# Side-chain edits in a minibinder against a Bacillus DinB-like protein

The target was a DinB-like domain-containing protein from an unclassified Bacillus.

Target sequence: MLSQLKSIREDLMRCIMEFTEEQFNQKPAEDRWSAAQVAHHLYTTEKQIVGSLRESLELESEKAEERDFSFIVDRTRKVKSETEPPAQFLEKQDVCALLLESRENLEQLVKKEGEEAFINKSIEDEAFGRMSLKNLVDFIGFHEKRHTAQIDEIKSEII

Starting minibinder sequence: SEEELLKSLAREALEALEELIALDGKYAEIFAEARRIVEAVVRGEAEGISLDEFLFQVARVRREARRVNPDREPYLSLYPFLN

Folding the sequences together gives this model.
């Protein structure tokens, strides 16, 4: 469960390291996020999901069938976000510290509760219906892989 | 497969919508567009239907179904993260 996320995070960090601070904050177009904004979005998403995981682990719930959410890696189909990441200049060090914080919180939660709890419990998602808590952890990984590809795209356009 | 997952979500949304309509017929008009979209996805006739619009309509139906039959367990909304 967590080992796959480690590999995905290493790819994200490698990609971020290739930007200068100025390039990290450069938007490729007026209506597109900078690499800094994409990375910050990953932090806020993980933080939100970890909060939901923490709450759901305290409740009784049914075991849900495992489903394959790997399709979300593909960005050819997008949903318009209503939440914007910060618009101000973001230092790589600060964004990476936030990413480490949210990942450490996830890792501590998995260590405390055990992987079996994630497999055997579930949460209701507004669009995706009943999802195992393991599927939420999988979603964090797939979502990060999706946005690492977005940051790579920005790199090819700016660097 | 993505198609199989989306069809499954569409069927679940359609079931929830049919229950709403049975509870109160006003929901047939309120969710007419949602019904059209989810039925098309169930039939595999989803050409021209964006993922954004489909997930939005599914979420609308399921949100109302939860409101009329409240559930106190936590929920979340993942689809808006797919920027």
């Amino acid at each position: 469960m967590l080992s796959q996320l480690k590999s995905i995070r290493e790819d994200l960090m490698r990609c971020i390291m290739e930007f200068t601070e100025e390039q990290f904050n450069q938007k490729p177009a007026e209506d597109r996020w900078s690499a800094a904004q994409v990375a910050h979005h990953l932090y806020t998403t993980e933080k939100q999901i970890v909060g939901s995981l923490r709450e759901s682990l305290e409740l009784e719930s049914e075991k849900a069938e495992e489903r394959d959410f790997s399709f979300i890696v593909d960005r050819t189909r997008k949903v318009k976000s209503e939440t914007e990441p910060p618009a101000q200049f973001l230092e790589k060090q600060d964004v990476c510290a936030l990413l480490l914080e949210s990942r450490e919180n996830l890792e501590q939660l998995v260590k405390k509760e055990g992987e079996e709890a994630f497999i055997n419990k579930s949460i209701e998602d507004e669009a995706f219906g009943r999802m195992s808590l393991k599927n939420l952890v999988d979603f964090i990984g797939f979502h990060e892989k999706r946005h690492t590809a977005q940051i790579d795209e920005i790199k090819s356009e700016i660097i | 497969s993505e198609e199989e997952l989306l069809k499954s979500l569409a069927r679940e949304a359609l079931e929830a919508l049919e229950e709403l309509i049975a509870l109160d017929g006003k929901y047939a008009e309120i969710f007419a567009e949602a019904r059209r979209i989810v039925e098309a996805v169930v039939r595999g006739e989803a050409e021209g239907i964006s993922l954004d619009e489909f997930l939005f309509q599914v979420a609308r139906v399921r949100r109302e179904a939860r409101r009329v039959n409240p559930d106190r367990e936590p929920y979340l909304s993942l689809y808006p993260f797919l920027n």

All structures and effects described here were predicted by computation, and none was measured experimentally.

1. The first mutant had asparagine in place of Glu2 and glycine in place of Asn83. Glu2 had formed a salt bridge with target Arg77, while the C-terminal Asn83 had rested against target Trp33 and Ser81. Binding was predicted to stay about the same, and the starting design remained the parent, the best design so far. The salt bridge disappeared and Gly83 only grazed the target, but new contacts from binder Leu6 and Leu51 to target Phe71 may have compensated.

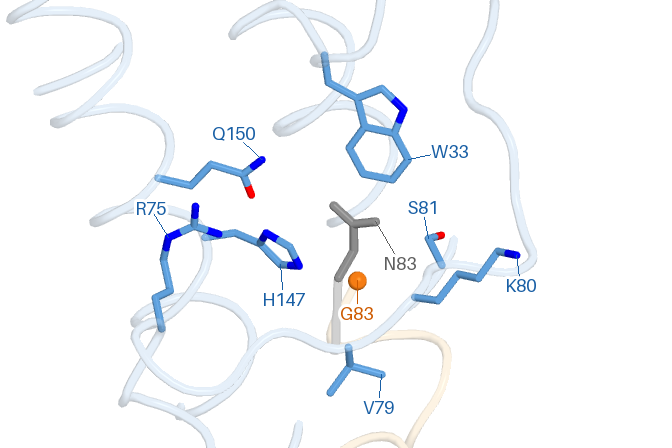
Glycine in place of Asn83 near target Trp33, Arg75 and Ser81, with the old side chain gray, the new one orange and target residues blue. Dashes in these pictures mark polar contacts in a single prediction; the description keeps to bonds found in a majority of the models.

2. Tyrosine was put in place of Glu2, which lay against target Phe71 and Arg77, and asparagine in place of Ala59, which met target Glu126 from helix 3. In the model, these edits left the binder far worse at binding. No reliable pose emerged, so contacts could not explain the loss, although both residues may have been too bulky for their sites.

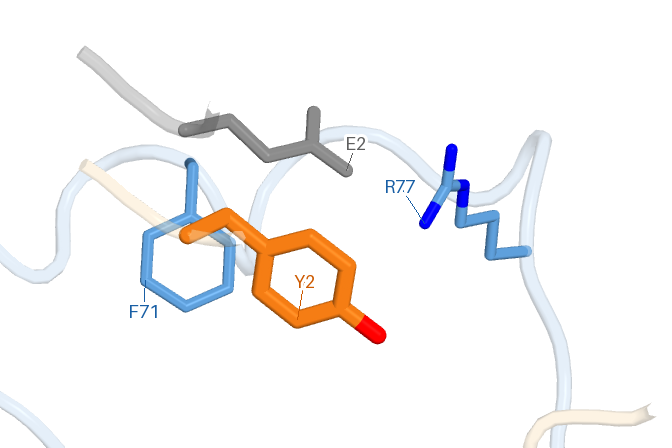
Tyrosine in place of Glu2, with target Phe71 and Arg77.

3. Histidine in place of Arg63 was combined with lysine in place of Glu73. The old residues had formed salt bridges with target Glu126 and Arg130, respectively. The binder's predicted hold was essentially unchanged, and the parent was kept. His63 scarcely reached Glu126 and Lys73 found no stable partner. Perhaps the bridges contributed little, or removing the repulsion between Glu73 and target Glu124 offset their loss.

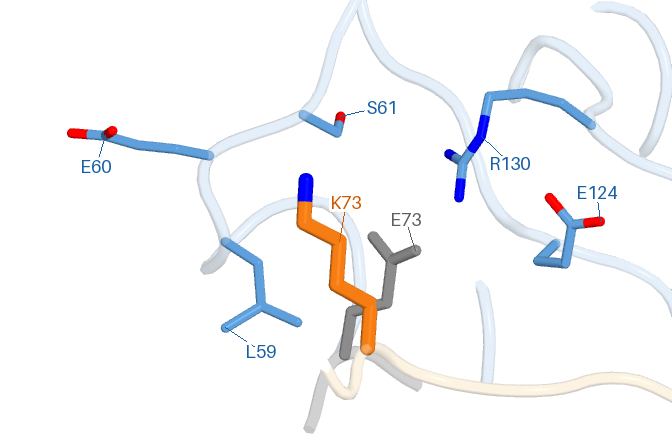
Lysine in place of Glu73, with target Glu124 and Arg130.

4. This mutant carried lysine in place of Leu9 and histidine in place of Phe81. Leu9, in helix 1, had touched target Phe128, and Phe81, in the C-terminal loop, had lain against target His41, Thr45, Gln48 and His143. The pair weakened predicted binding and was dropped. The pose was too uncertain to interpret, though a charged lysine would plausibly suit the aromatic Phe128 poorly.

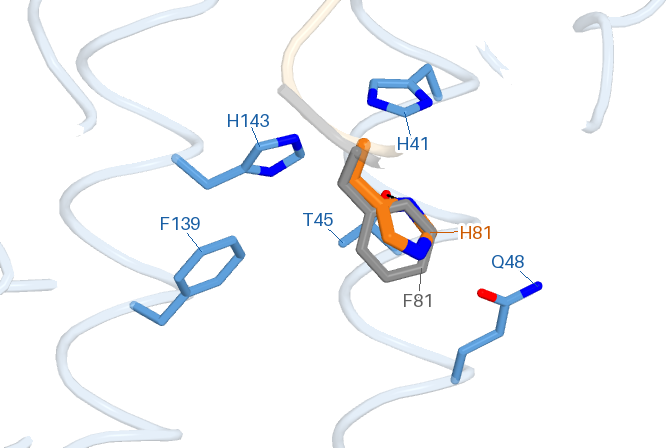
Histidine in place of Phe81, with target His41, Thr45, Gln48 and His143.

5. Histidine in place of Phe81, at the same polar site, was next paired with phenylalanine in place of Leu6, which had only brushed target Arg77. Predicted engagement improved greatly, and this mutant became the parent. Phe6 packed against target Phe71, as did binder Leu51 and Leu82, suggesting a hydrophobic cluster. His81 kept a ring in the site while hydrogen bonding to target Thr45 and Gln48, which a phenyl ring cannot do. Neither edit was tested alone, but the result pointed to Lys9 as the likelier fault in mutant 4.

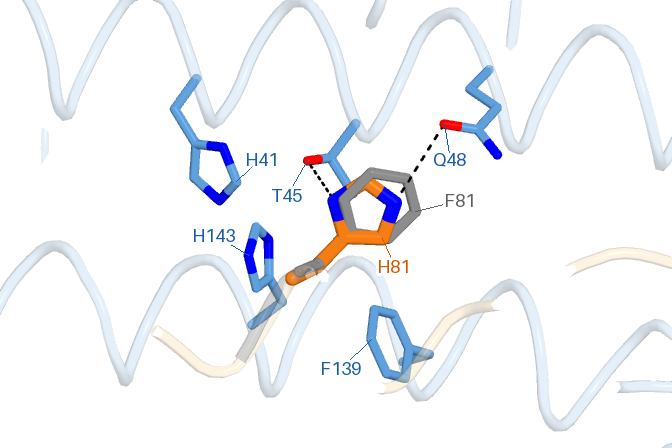
Histidine in place of Phe81, with target Thr45, Gln48, Phe139 and His143.

6. The C-terminal loop received phenylalanine in place of Tyr75, which had contacted target Glu124 and Glu126, and arginine in place of Tyr79, which had contacted target Val79, Ala127 and Phe128. Binding was predicted to improve, and both edits were carried forward. Phe75 kept the same neighbors, so the hydroxyl seemed dispensable. Arg79 still touched Ala127 and formed a salt bridge with target Glu82, a plausible benefit on this acidic surface.

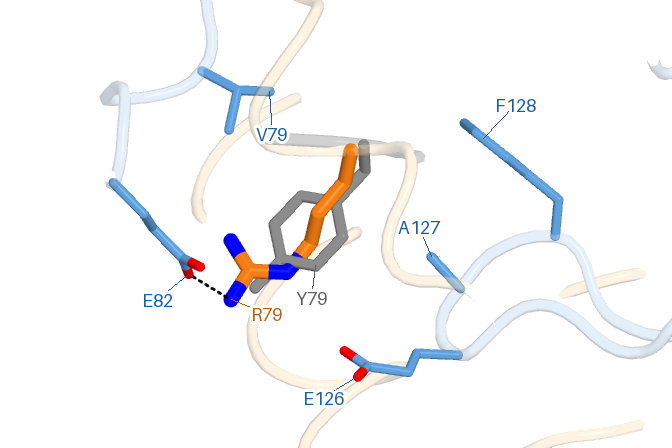
Arginine in place of Tyr79, with target Glu82, Glu126 and Ala127.

7. Helix 3 was given phenylalanine in place of Leu51 and glycine in place of Asp52. Both old residues had touched target Val79, and Leu51 had also met target Phe71 and Arg77. The modelled mutant appeared far worse at binding. Phe51 retained those partners, but Gly52 made little contact and binder Leu82 lost target Phe71. The larger ring may have crowded the cluster, or glycine may have destabilized the helix.

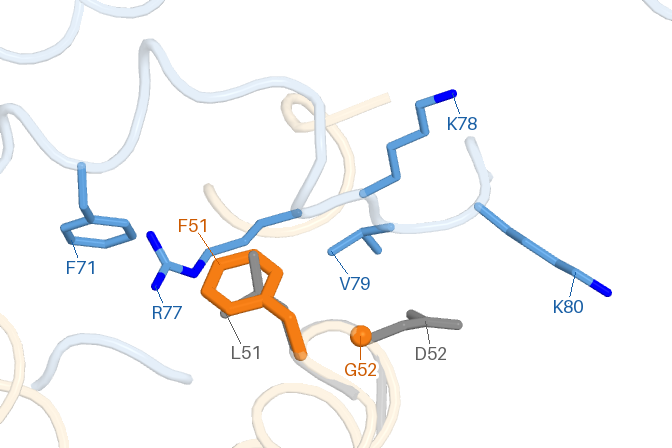
Phenylalanine in place of Leu51 and glycine in place of Asp52, with target Phe71, Arg77 and Val79.

8. Glutamine was introduced in place of both Arg62 and Leu76. Arg62 had formed a salt bridge with target Glu124 and a hydrogen bond to the backbone of target Glu126, while Leu76 had nestled against target Ile123, Asp125 and Leu136. The predicted hold loosened sharply. Gln62 lost both bonds. Gln76 kept its backbone pairing and hydrogen bonded to Asp125 but no longer reached Leu136. The new bond was probably poor compensation for the lost charge pair and hydrophobic packing.

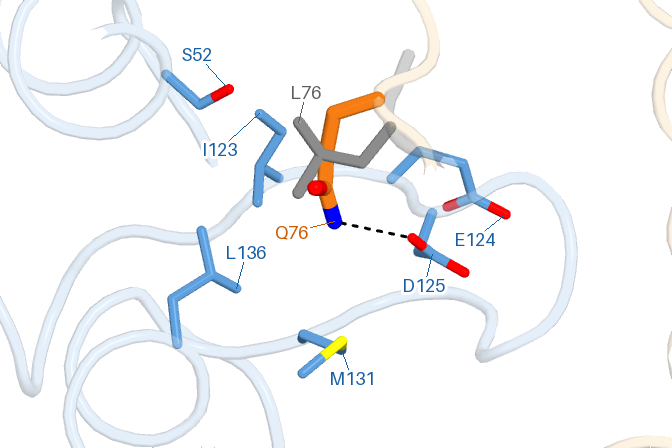
Glutamine in place of Leu76, with target Ile123, Asp125 and Leu136.

9. The next edits were tyrosine in place of Phe6, which sat against target Phe71, and glutamate in place of Pro80, which sat against target Glu82. They weakened predicted binding greatly. Tyr6 kept its packing and added a hydrogen bond to target Arg77, but Glu80 lay near target Glu82 and Glu126, and binder Arg79 lost its bridge to Glu82. Charge repulsion was a likely cause, perhaps compounded by the loss of proline's rigidity.

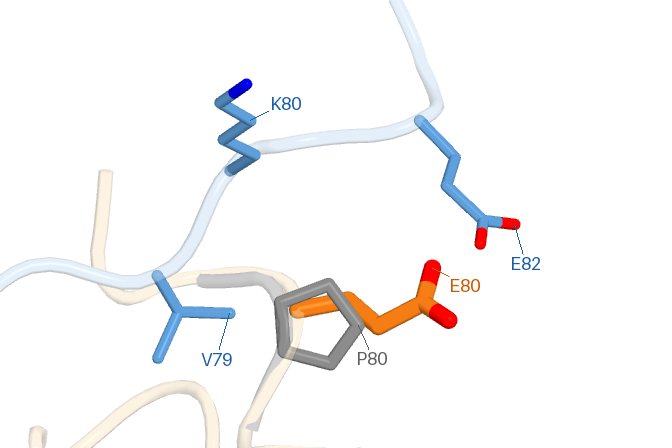
Glutamate in place of Pro80, with target Val79, Lys80 and Glu82.

10. Lysine in place of Arg63, the salt-bridge partner of target Glu126, was combined with serine in place of Asp71, which had no lasting target contact. Predicted engagement improved, giving a new parent. Lys63 merely packed against Glu126 and Ser71 stayed clear of the target, so their own contacts did not explain the gain. The effect may have been indirect, since binder Arg66 gained a salt bridge with target Glu124 and binder Arg62 reached target Gly129.

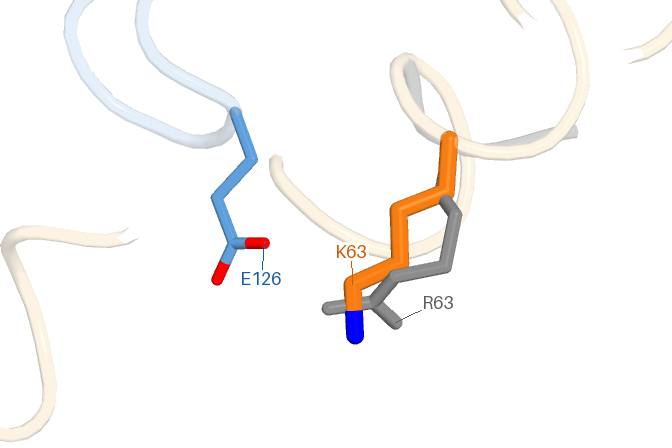
Lysine in place of Arg63, with target Glu126.

11. This mutant had arginine in place of Ser8, which had hardly touched target Arg67, and phenylalanine in place of Arg66, which had paired with target Glu124. Binding was predicted to weaken. Arg8 formed a salt bridge with target Glu65 but brought its charge close to Arg67, and Phe66 made no stable contact. The repulsion and the lost Glu124 bridge may together have outweighed the new pair.

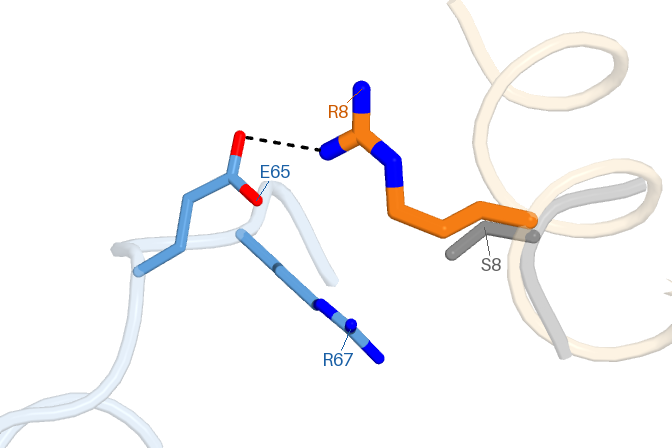
Arginine in place of Ser8, with target Glu65 and Arg67.

12. Glutamine in place of Arg62, again at the Glu124 salt bridge, was now paired with phenylalanine in place of Leu76, the neighbor of target Ile123 and Leu136. In the model, the binder became far worse at binding. Gln62 again lost the bridge, and Phe76 touched target Ser52 but lost Leu136. Leucine may fit this site better than either a polar or a bulkier residue, but because mutants 8 and 12 shared Gln62, that edit alone could have explained both results.

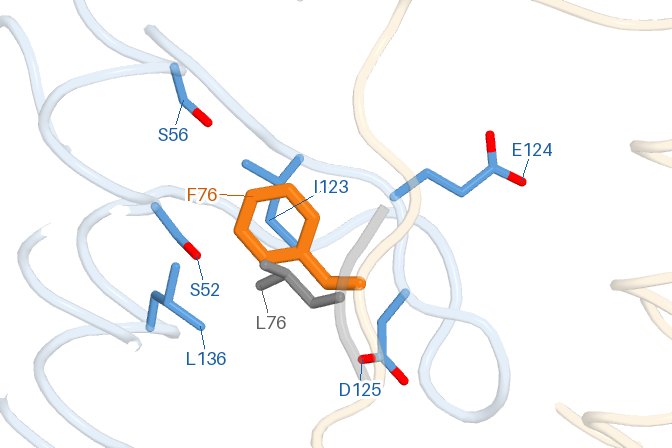
Phenylalanine in place of Leu76, with target Ser52, Ile123 and Leu136.

13. Histidine was put in place of Leu9 and alanine in place of Val58, residues that had packed against target Phe128 and Ala127, respectively. The predicted hold loosened greatly. Ala58 still touched Ala127, whereas His9 left Phe128 for target Arg67, Phe69 and Phe71, hydrogen bonding to Arg67. Together with mutant 4, this suggested that position 9 preferred a nonpolar side chain, although the smaller Ala58 may also have contributed.

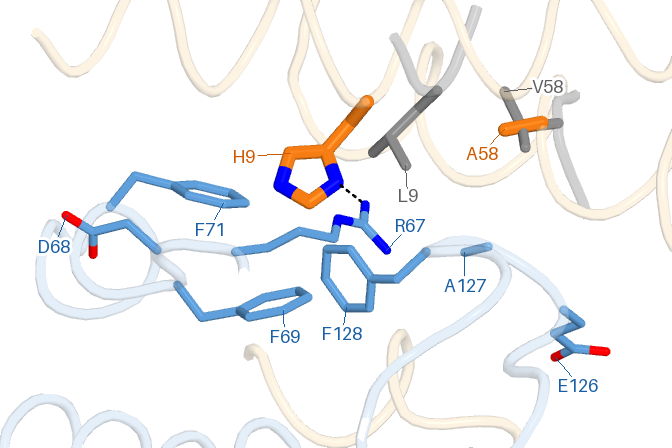
Histidine in place of Leu9 and alanine in place of Val58, with target Arg67, Phe71, Ala127 and Phe128.

14. Alanine in place of Leu55 was combined with arginine in place of Pro74. Leu55 had covered target Ala127 and Phe128, and Pro74 had rested on target Glu55 and Ile123. The edits severely weakened predicted binding. Both new residues made only marginal contact, and binder Arg66 lost its bridge to target Glu124. Alanine was probably too short to reach Phe128, and removing proline may have loosened the loop.

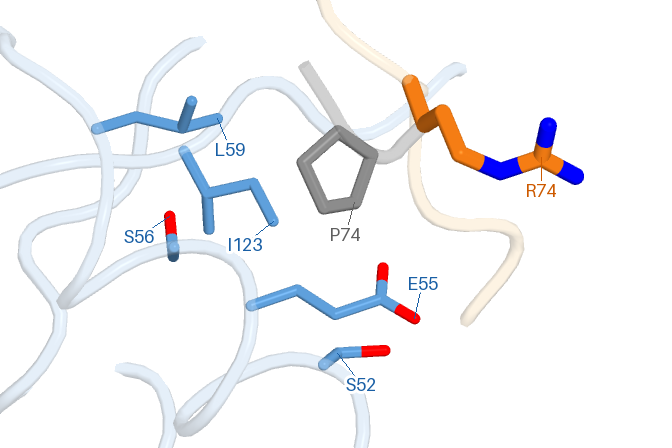
Arginine in place of Pro74, with target Glu55, Leu59 and Ile123.

15. Helix 1 received aspartate in place of Ser8, at the edge of target Arg67, and alanine in place of Glu12, which had formed a salt bridge with that arginine. Predicted engagement fell below that of the parent. Neither new residue kept steady contact, suggesting that an acid at position 8 could not stand in for the one at position 12.

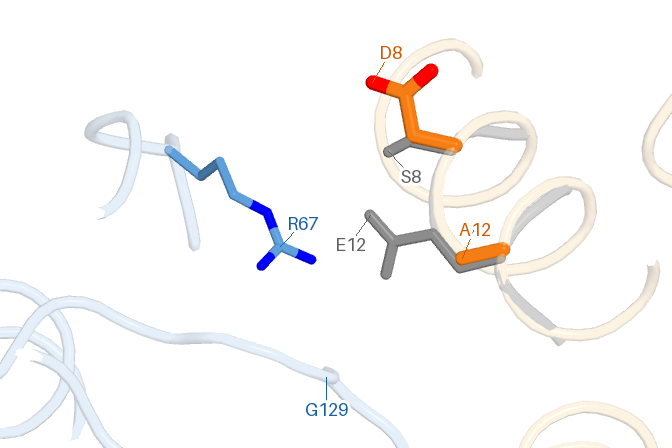
Alanine in place of Glu12 and aspartate in place of Ser8, with target Arg67.

16. Leucine in place of Phe6, at target Phe71, was paired with serine in place of Asn83, which had touched target Trp33 and Ser81 and hydrogen bonded to target His41, Arg75 and Arg146. Binding was predicted to weaken. Leu6 made no stable contact, binder Leu82 lost Phe71, and Ser83 retained only Ser81. Since glycine at position 83 had been tolerated in mutant 1, the missing ring seemed the likelier cause, although the parents differed.

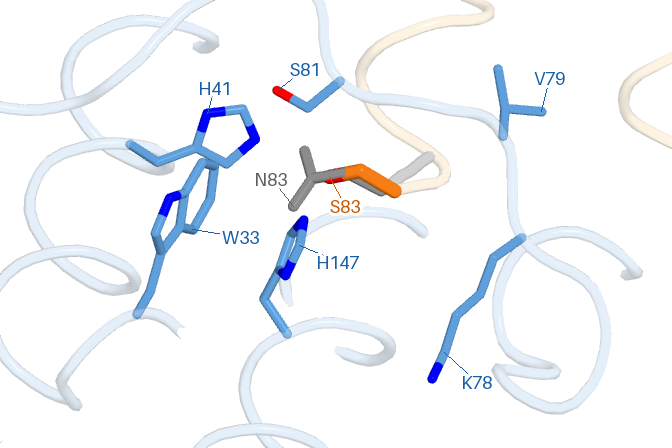
Serine in place of Asn83, with target Trp33, His41 and Ser81.

The best design overall was mutant 10, which was predicted, with a confidently modelled interface, to bind far better than the starting design. It carried Phe6, Lys63, Ser71, Phe75, Arg79 and His81.

Final sequence: SEEELFKSLAREALEALEELIALDGKYAEIFAEARRIVEAVVRGEAEGISLDEFLFQVARVRKEARRVNPSREPFLSLRPHLN

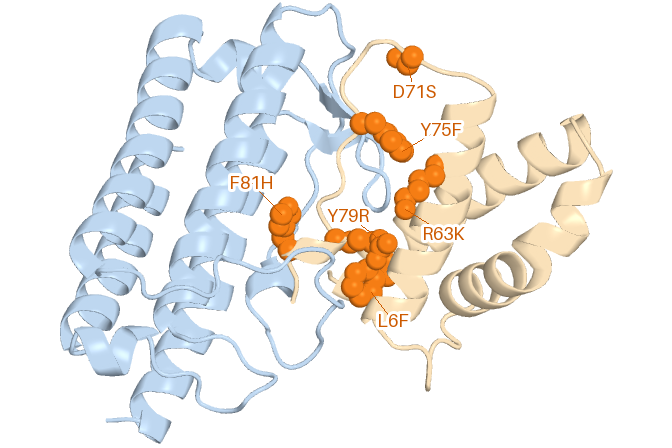
The final complex, with the target pale blue, the binder pale orange and side chains that differ from the start shown as orange spheres.

Because edits came in pairs, preferences at single positions remained inferences. The predictions favored nonpolar side chains around two target aromatics: binder Phe6, Leu51 and Leu82 at Phe71, and binder Leu9, Leu55 and Leu78 at Phe128. The C-terminal loop carried much of the interface, with Leu76 pairing along the target backbone at Glu124 and Glu126 and reaching Leu136, and His81 offering a hydrogen-bonding ring to target Thr45. Complementary charges were also favored, with arginines at binder positions 62 and 66 facing target Glu124, arginine at 79 facing target Glu82 and Glu126, and glutamate at 12 facing target Arg67. The models argued against polar residues at position 9, a small side chain at 55, added bulk at 51 or 76, glycine within helix 3, loss of the prolines at 74 and 80, and like charges beside target Arg67 or Glu82.